The target was a four helix bundle protein: MAARHNFRKLTIWKEGIELAKETYSTTKIFPTSETYSLTSQMQMCAVSIPSNIAEGTAKRTGKHFLQYLDNSLGSAFEWETQLIIAFEIGYVSKETFKHLERKVQSIQGMITRFIENIEKNIS

The starting binder was a nanobody (VHH): QVQLQESGGGLVQPGGSLRLSCAASGSTFRNNVVGWYRQAPGKQREPVAISDPRGRTFYAEPVKGRFTISRDNAQNKVYLQMNSLKPEDTAVYYCWLWDRRELESSWGQGTQVTVSS

In silico complex, binder last:
């Protein structure tokens, strides 16, 4: 197995952290009726993106690393769904939605390319 | 233009079940977020069950454990299985698709679900 990655140097981890920070800022203005619903779900989902990446770097095999990267990618799609819902029901402005949508799609693309690179090295 | 057609609504007694179906033309469900919203008289449209392209699901709290969303990408359909129906579930149910490329929602015409006690 190639040397273990330092997760703090991975762009996907750094961008995941930034998305999590922006999620907390964005959800701050959601109605209090969402505190234990959409607000908490989006915050937890956003945090799981970089968390799964970091945990994956601790795994002994590329196969196990891929499992965590796939979980991170799944969380990024789940978070995008939550963002779409928030926009559709009027909690998020069009400007904020487009900004965050670009960010999450970029993160998804970067994670996908990273997965593909690891898959190439273990096949 | 995407067109969505719901079916399967109707009148049912409390505790009963219904299965809603939605077919799409002009786009596919495979790569898009899809699902169901509902609107009761005098209320705003609200999400009920949403499925993303990777198979993850989102359910509104009042329907968790009772409703199940599923999709058939090969037939380009999405379903909502509604069990243990309550009068509170009475609403017009709308099929919904988010076009990820165009960043736009598409809506069906709606199907009435009435749960009478």
């Amino acid at each position: 197995m190639a040397a273990r990655h330092n997760f703090r140097k991975l762009t996907i981890w750094k961008e995941g952290i930034e998305l999590a920070k922006e999620t907390y800022s964005t959800t701050k203005i959601f109605p209090t009726s969402e505190t234990y619903s959409l607000t908490s779900q989006m915050q937890m989902c956003a945090v799981s993106i970089p968390s799964n990446i970091a945990e994956g770097t601790a795994k002994r095999t590329g196969k196990h690393f891929l499992q965590y990267l796939d979980n991170s990618l799944g969380s990024a799609f789940e978070w995008e769904t939550q963002l779409i819902i928030a926009f559709e029901i009027g909690y998020v402005s069009k400007e904020t939605f487009k900004h965050l949508e670009r960010k999450v799609q970029s993160i998804q693309g970067m994670i996908t390319r990273f997965i593909e690179n690891i898959e190439k090295n273990i096949s | 233009q995407v067109q969505l057609q719901e079916s399967g609504g109707g009148l049912v007694q409390p505790g009963g079940s219904l299965r809603l179906s939605c077919a799409a033309s002009g786009s596919t469900f495979r790569n898009n977020v899809v699902g169901w919203y509902r609107q009761a008289p005098g209320k705003q449209r609200e999400p009920v069950a949403i499925s993303d392209p990777r198979g993850r699901t989102f359910y509104a709290e009042p329907v968790k454990g009772r409703f199940t969303i599923s999709r058939d990408n090969a037939q380009n359909k999405v379903y909502l299985q509604m069990n243990s129906l309550k009068p509170e579930d009475t609403a017009v149910y709308y099929c919904w698709l988010w076009d990820r490329r165009e960043l736009e929602s598409s809506w069906g015409q709606g199907t009435q679900v009435t749960v009478s006690s």

The site was a helical surface where the target's hydrophobic F77, I84, I85 and F97 lay among acidic residues, including D70, E78, E80 and E88. The nanobody met it mainly through its CDR2 and CDR3 loops. Residues are numbered sequentially along each chain, not by an antibody scheme. All structures and changes in binding described here were predicted, and none was measured.

## Step 1: S105→K

Lysine replaced the binder's S105, a CDR3 residue hydrogen-bonded to target E88. The change was predicted to be harmful. No reliable pose emerged; despite its complementary charge, lysine may have been too long for the space.

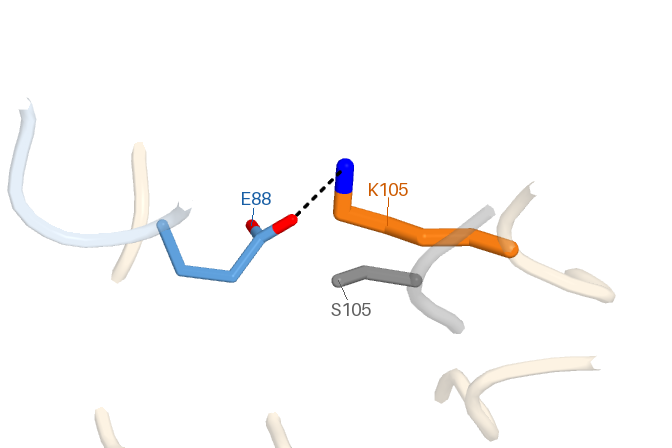
S105→K beside target E88, with the old side chain gray, the new one orange and the target residue blue. Each close-up shows one of several predicted models, with close polar atoms joined by dashes; the text follows the consensus of the predictions, so the two can differ.

## Step 2: W98→V

In CDR3, W98 lay against target I84, F87 and F97. Valine in its place was predicted to be very harmful. The complex could not be modelled with confidence, but such a short side chain probably left this hydrophobic patch uncovered.

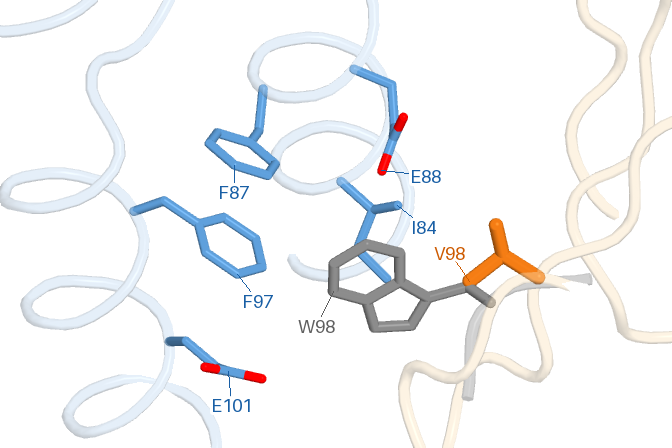
W98→V with target I84, F87 and F97.

## Step 3: S105→T

The binder's S105, partner of target E88, became threonine. The prediction was again harmful, and the pose uncertain. Threonine retains a hydroxyl, so its extra methyl group may have been the obstacle.

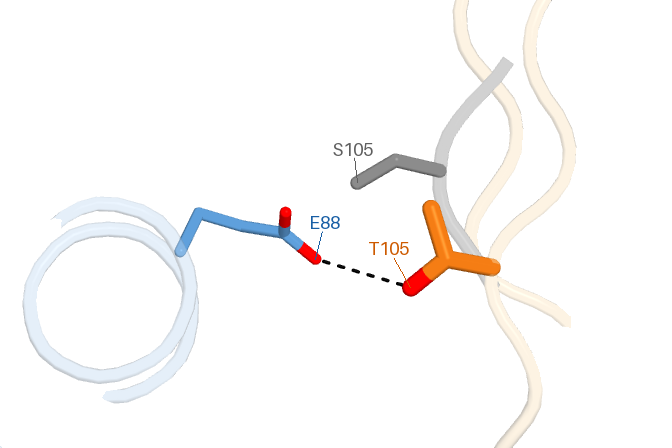
S105→T beside target E88.

## Step 4: S105→R

Arginine was next substituted for the same serine facing target E88. It too was predicted to be harmful, with no dependable structure. As with lysine, opposite charge apparently could not make up for added bulk.

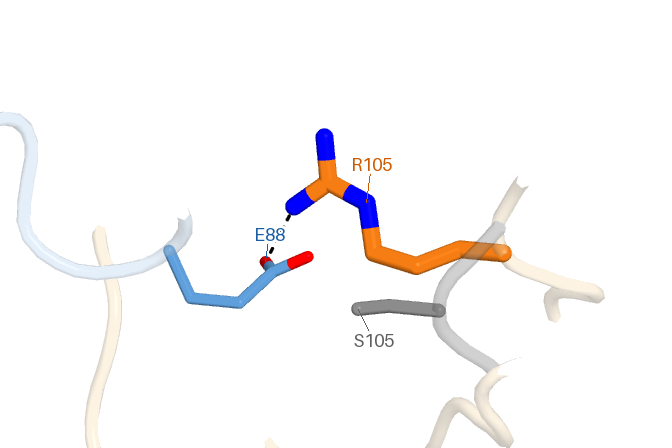
S105→R beside target E88.

## Step 5: D52→I and W98→I

Isoleucine replaced both D52 in CDR2, which grazed target F77, E78 and T81, and W98, which covered target I84, F87 and F97. Together they were predicted to be very harmful. No clear pose resulted. The outcome resembled that of W98→V, though either change could have contributed.

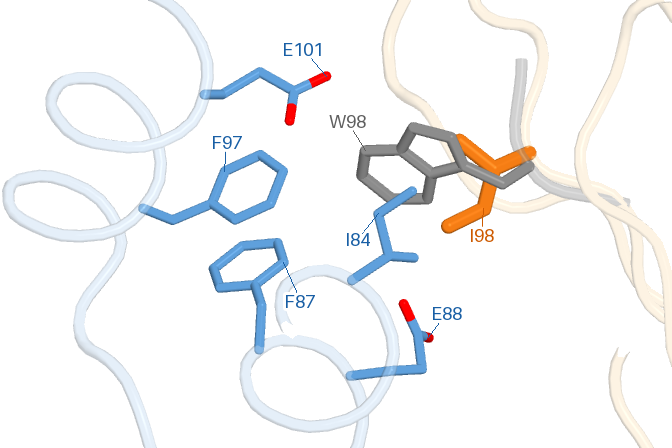
W98→I laid onto the earlier pose, near target I84, F87 and F97.

## Step 6: I50→Y and R54→H

In CDR2, I50 touched target T81 and I85, while R54 formed a salt bridge with target D70 and leaned on F77. Changing both was predicted to be harmless but no improvement, so the parent sequence stayed. Y50 kept the same partners, H54 met target L73 and F77, and the binder's F58 left target I85. New packing may have offset the lost salt bridge.

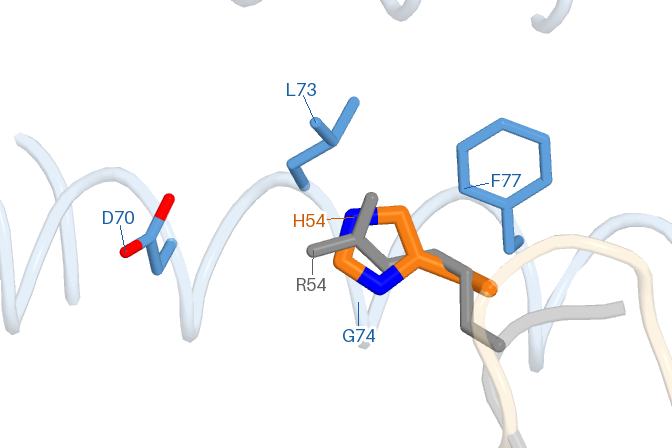
R54→H with target D70, L73 and F77.

## Step 7: F58→H

Histidine replaced F58, a CDR2 residue resting on target Q41 and I85. Predicted binding was essentially unchanged, and the change was not kept. H58 lay against target E78 and T81 instead, suggesting an even trade of contacts.

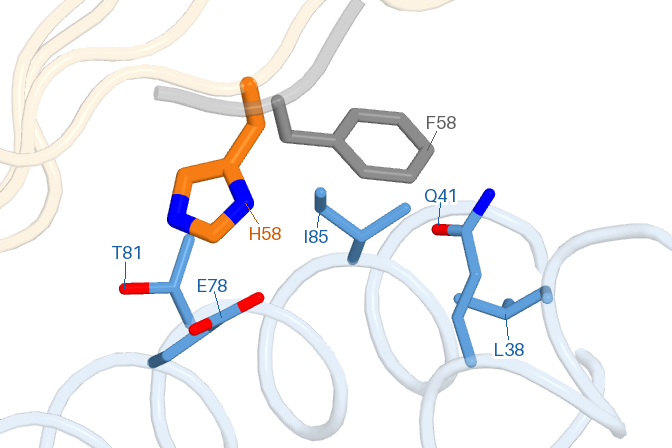
F58→H with target Q41, E78, T81 and I85.

## Step 8: R54→K and L103→P

The binder's R54 contacted target D70 and F77, and L103 in CDR3 touched target E101. The double change was predicted to be harmful and gave no trustworthy pose. Lysine may have reached D70 less well, or proline may have distorted the loop.

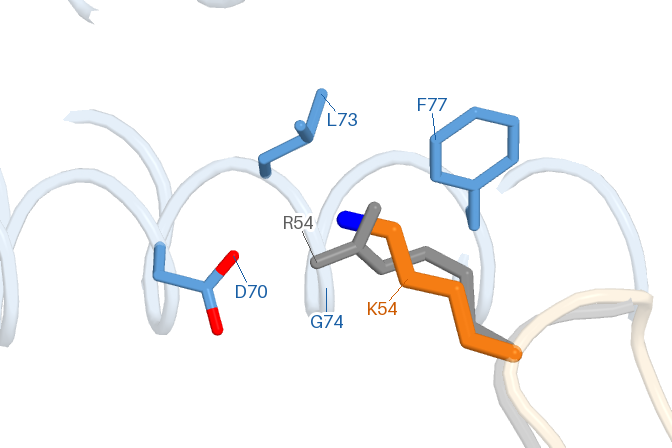
R54→K laid onto the earlier pose, near target D70 and F77.

## Step 9: L103→E

Glutamate replaced the binder's L103, which lay against target E101. This was predicted to be helpful, and the variant became the parent sequence. E103 formed a salt bridge with target K98, probably a better use of this charged surface than leucine offered. The gain came even though binder R100 lost its packing against target E80 and its hydrogen bond to Q108.

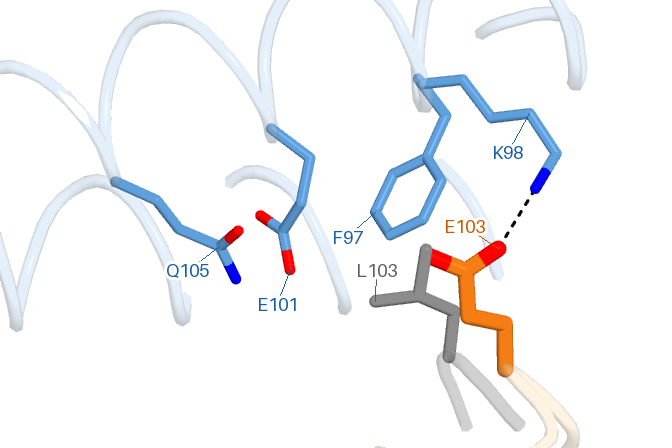
L103→E with target F97, K98 and E101.

## Step 10: P53→I and W98→F

P53 in CDR2 had no consistent target contact, whereas W98 covered target I84, F87 and F97. The pair of changes was predicted to be helpful, and both were carried forward. I53 reached target F77, and F98 kept tryptophan's partners. Binder D52 settled against target T81 and the starting salt bridges of R54 and R56 reappeared, while F58 left target Q41. Better CDR2 seating or a better-fitting ring could explain the gain.

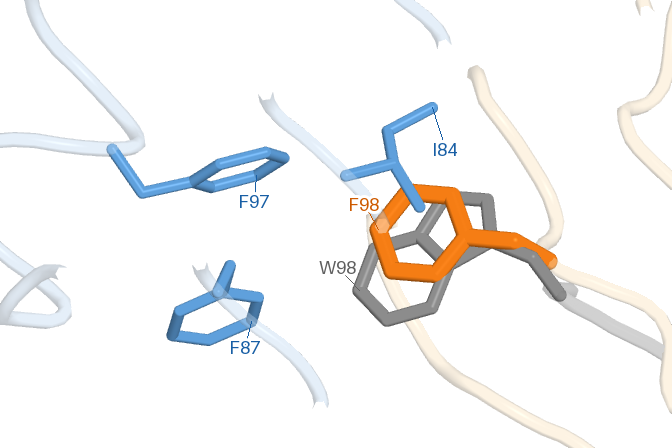
W98→F with target I84, F87 and F97.

## Step 11: D52→N and R56→Y

In CDR2, D52 now touched target F77 and T81 and hydrogen-bonded to the E78 backbone; R56 touched target G74 and formed a salt bridge with E78. Predicted to be very helpful, the pair of changes entered the parent sequence. N52 hydrogen-bonded to target T81 and the F77 backbone. Y56 lay across target E78 and T81 and hydrogen-bonded to Q82. Removing a negative charge near an acidic surface and adding a polar ring plausibly outweighed the lost salt bridge, although neither change was tested alone.

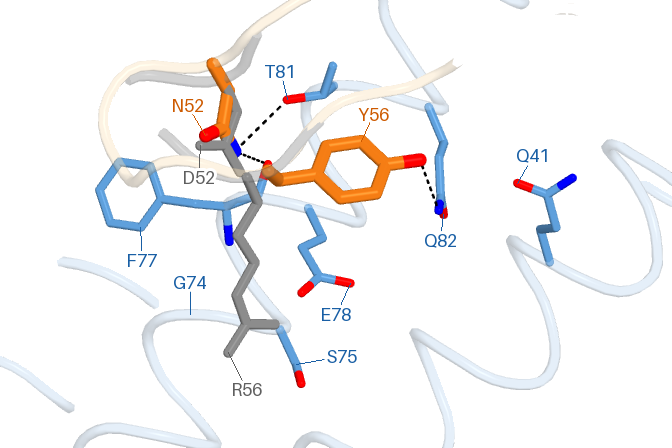
R56→Y and D52→N with target F77, E78, T81 and Q82.

## Step 12: N52→R and S105→R

Arginine replaced both binder N52, hydrogen-bonded to target F77 and T81, and S105, hydrogen-bonded to target E88. The predicted effect was very harmful, and no pose was convincing. S105→R had already been unfavorable alone, and R52 may have added crowding against the helix.

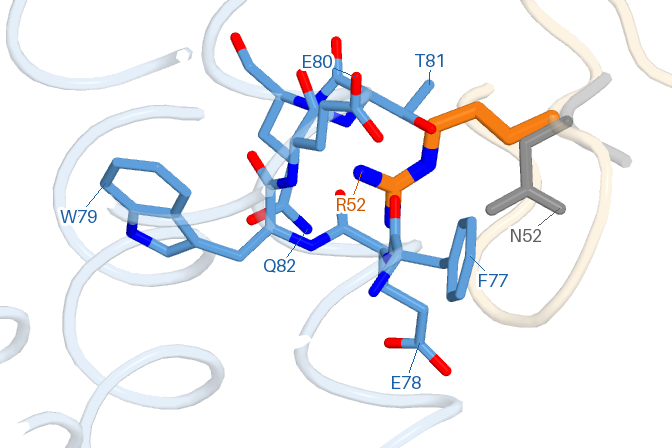
N52→R laid onto the earlier pose, near target F77, E78 and T81.

## Step 13: R100→K

In the parent sequence, R100 of CDR3 had a salt bridge with target E80 and had regained its hydrogen bond to Q108. Lysine here was predicted to be harmful. It kept the salt bridge but lost the hydrogen bond, and binder I53 slipped off target F77. Arginine's broad guanidinium group probably served two partners better than a single amine could.

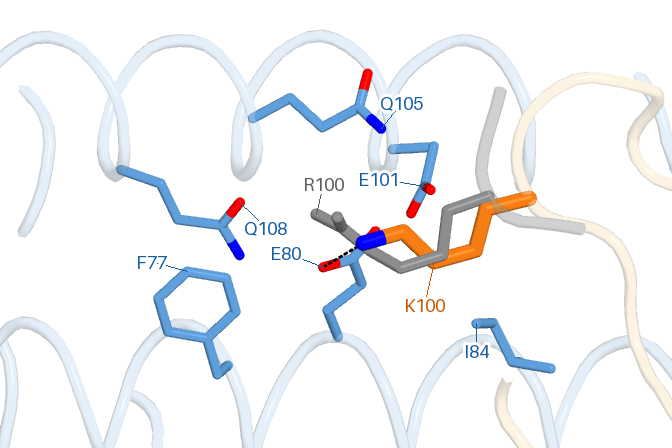
R100→K with target F77, E80 and Q108.

## Step 14: I53→Y and R54→I

Both binder residues touched target F77, and R54 also met L73 and paired with D70. The combination was predicted to be harmful. Y53 and I54 still touched F77, but the D70 and L73 contacts vanished, as did that of framework P47 with target I89. Unlike histidine earlier, isoleucine may have offered nothing in return for the salt bridge, though tyrosine could share the blame.

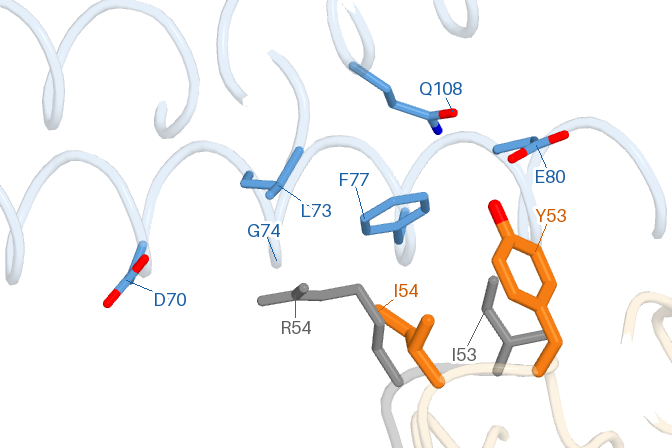
R54→I and I53→Y with target D70, L73 and F77.

## Step 15: F98→P

The binder's F98, by now resting on target I84 and F97, became proline. This was predicted to be very harmful. The pose was unresolved, but proline would remove the aromatic surface and might also disturb the backbone.

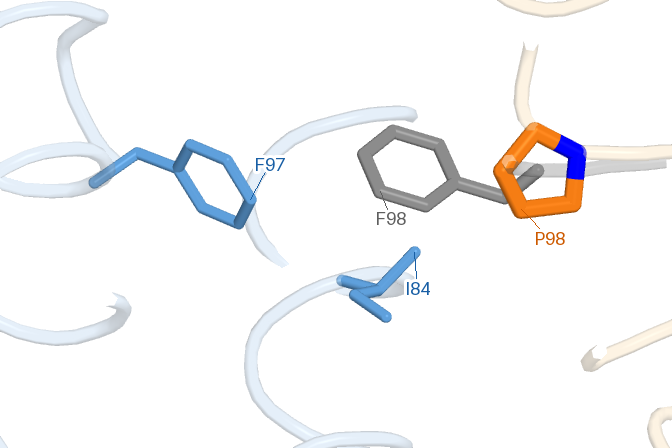
F98→P laid onto the earlier pose, near target I84 and F97.

## Step 16: F98→N

Asparagine replaced the same phenylalanine against target I84 and F97. Again the prediction was very harmful, without a reliable structure. A small polar amide was probably a poor match for these hydrophobic side chains.

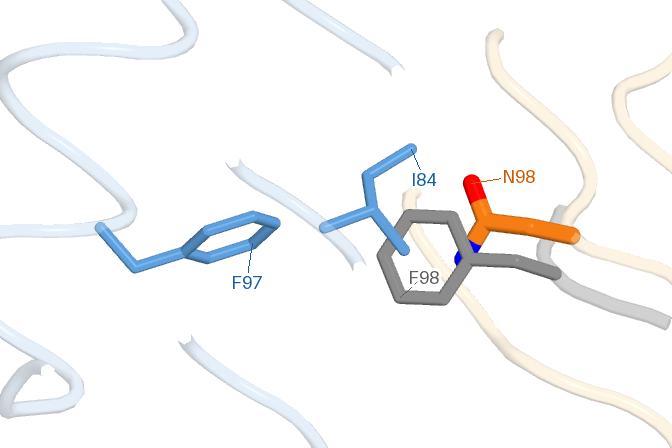
F98→N with target I84 and F97.

## Step 17: N52→H and S105→N

Binder N52 hydrogen-bonded to target T81 and the F77 backbone, and S105 to target E88. Changing both was predicted to be very harmful. N105 kept its bond, but H52 traded asparagine's bonds for one to target E80. Despite some new packing nearby, binder R54 lost target D70 and L73, and P47 lost target I89. Histidine may have displaced CDR2, though a cost from the larger N105 could not be excluded.

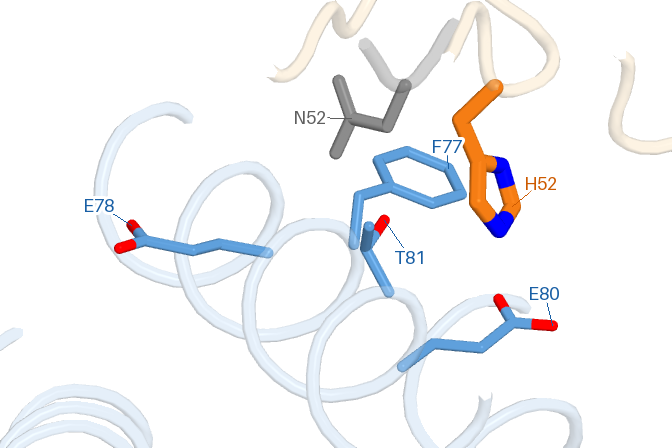
N52→H with target F77, E80 and T81.

## The resulting design

The best design carried D52→N, P53→I, R56→Y, W98→F and L103→E: QVQLQESGGGLVQPGGSLRLSCAASGSTFRNNVVGWYRQAPGKQREPVAISNIRGYTFYAEPVKGRFTISRDNAQNKVYLQMNSLKPEDTAVYYCWLFDRREEESSWGQGTQVTVSS

It was predicted to bind far better than the starting nanobody, and its interface was modelled with confidence.

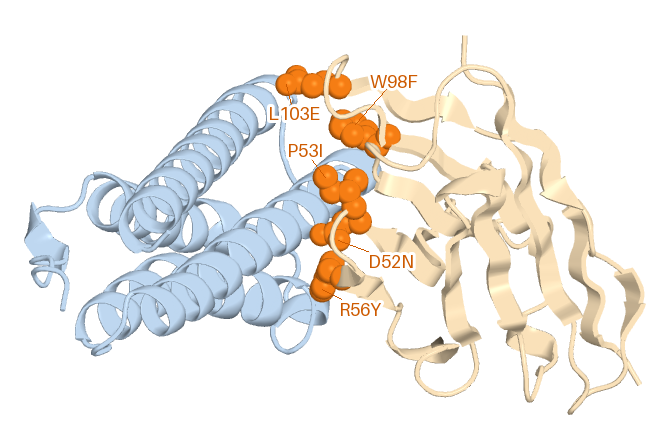
The final complex, with the target pale blue, the binder pale orange and the changed side chains as orange spheres.

For this target, the predictions favored an aromatic ring at binder position 98, against target I84 and F97. In CDR2 they favored a small neutral hydrogen-bonding residue at 52 together with tyrosine at 56, both near target T81, and a hydrophobic residue at 53 on target F77. Charged binder residues suited particular target partners: R54 with D70, R100 with E80 and E103 with K98. Serine at 105 was preferred opposite target E88, while binder P47, I50, F58 and W96 covered target I84 and I85, with some latitude at 50 and 58.

The predictions argued against non-aromatic residues at binder position 98, larger ones at 105 and lysine at 100. Bulky residues at 52 also fared poorly, although they were tried only alongside other changes. Acidic as the site was, none of the variants that added a basic residue improved predicted binding.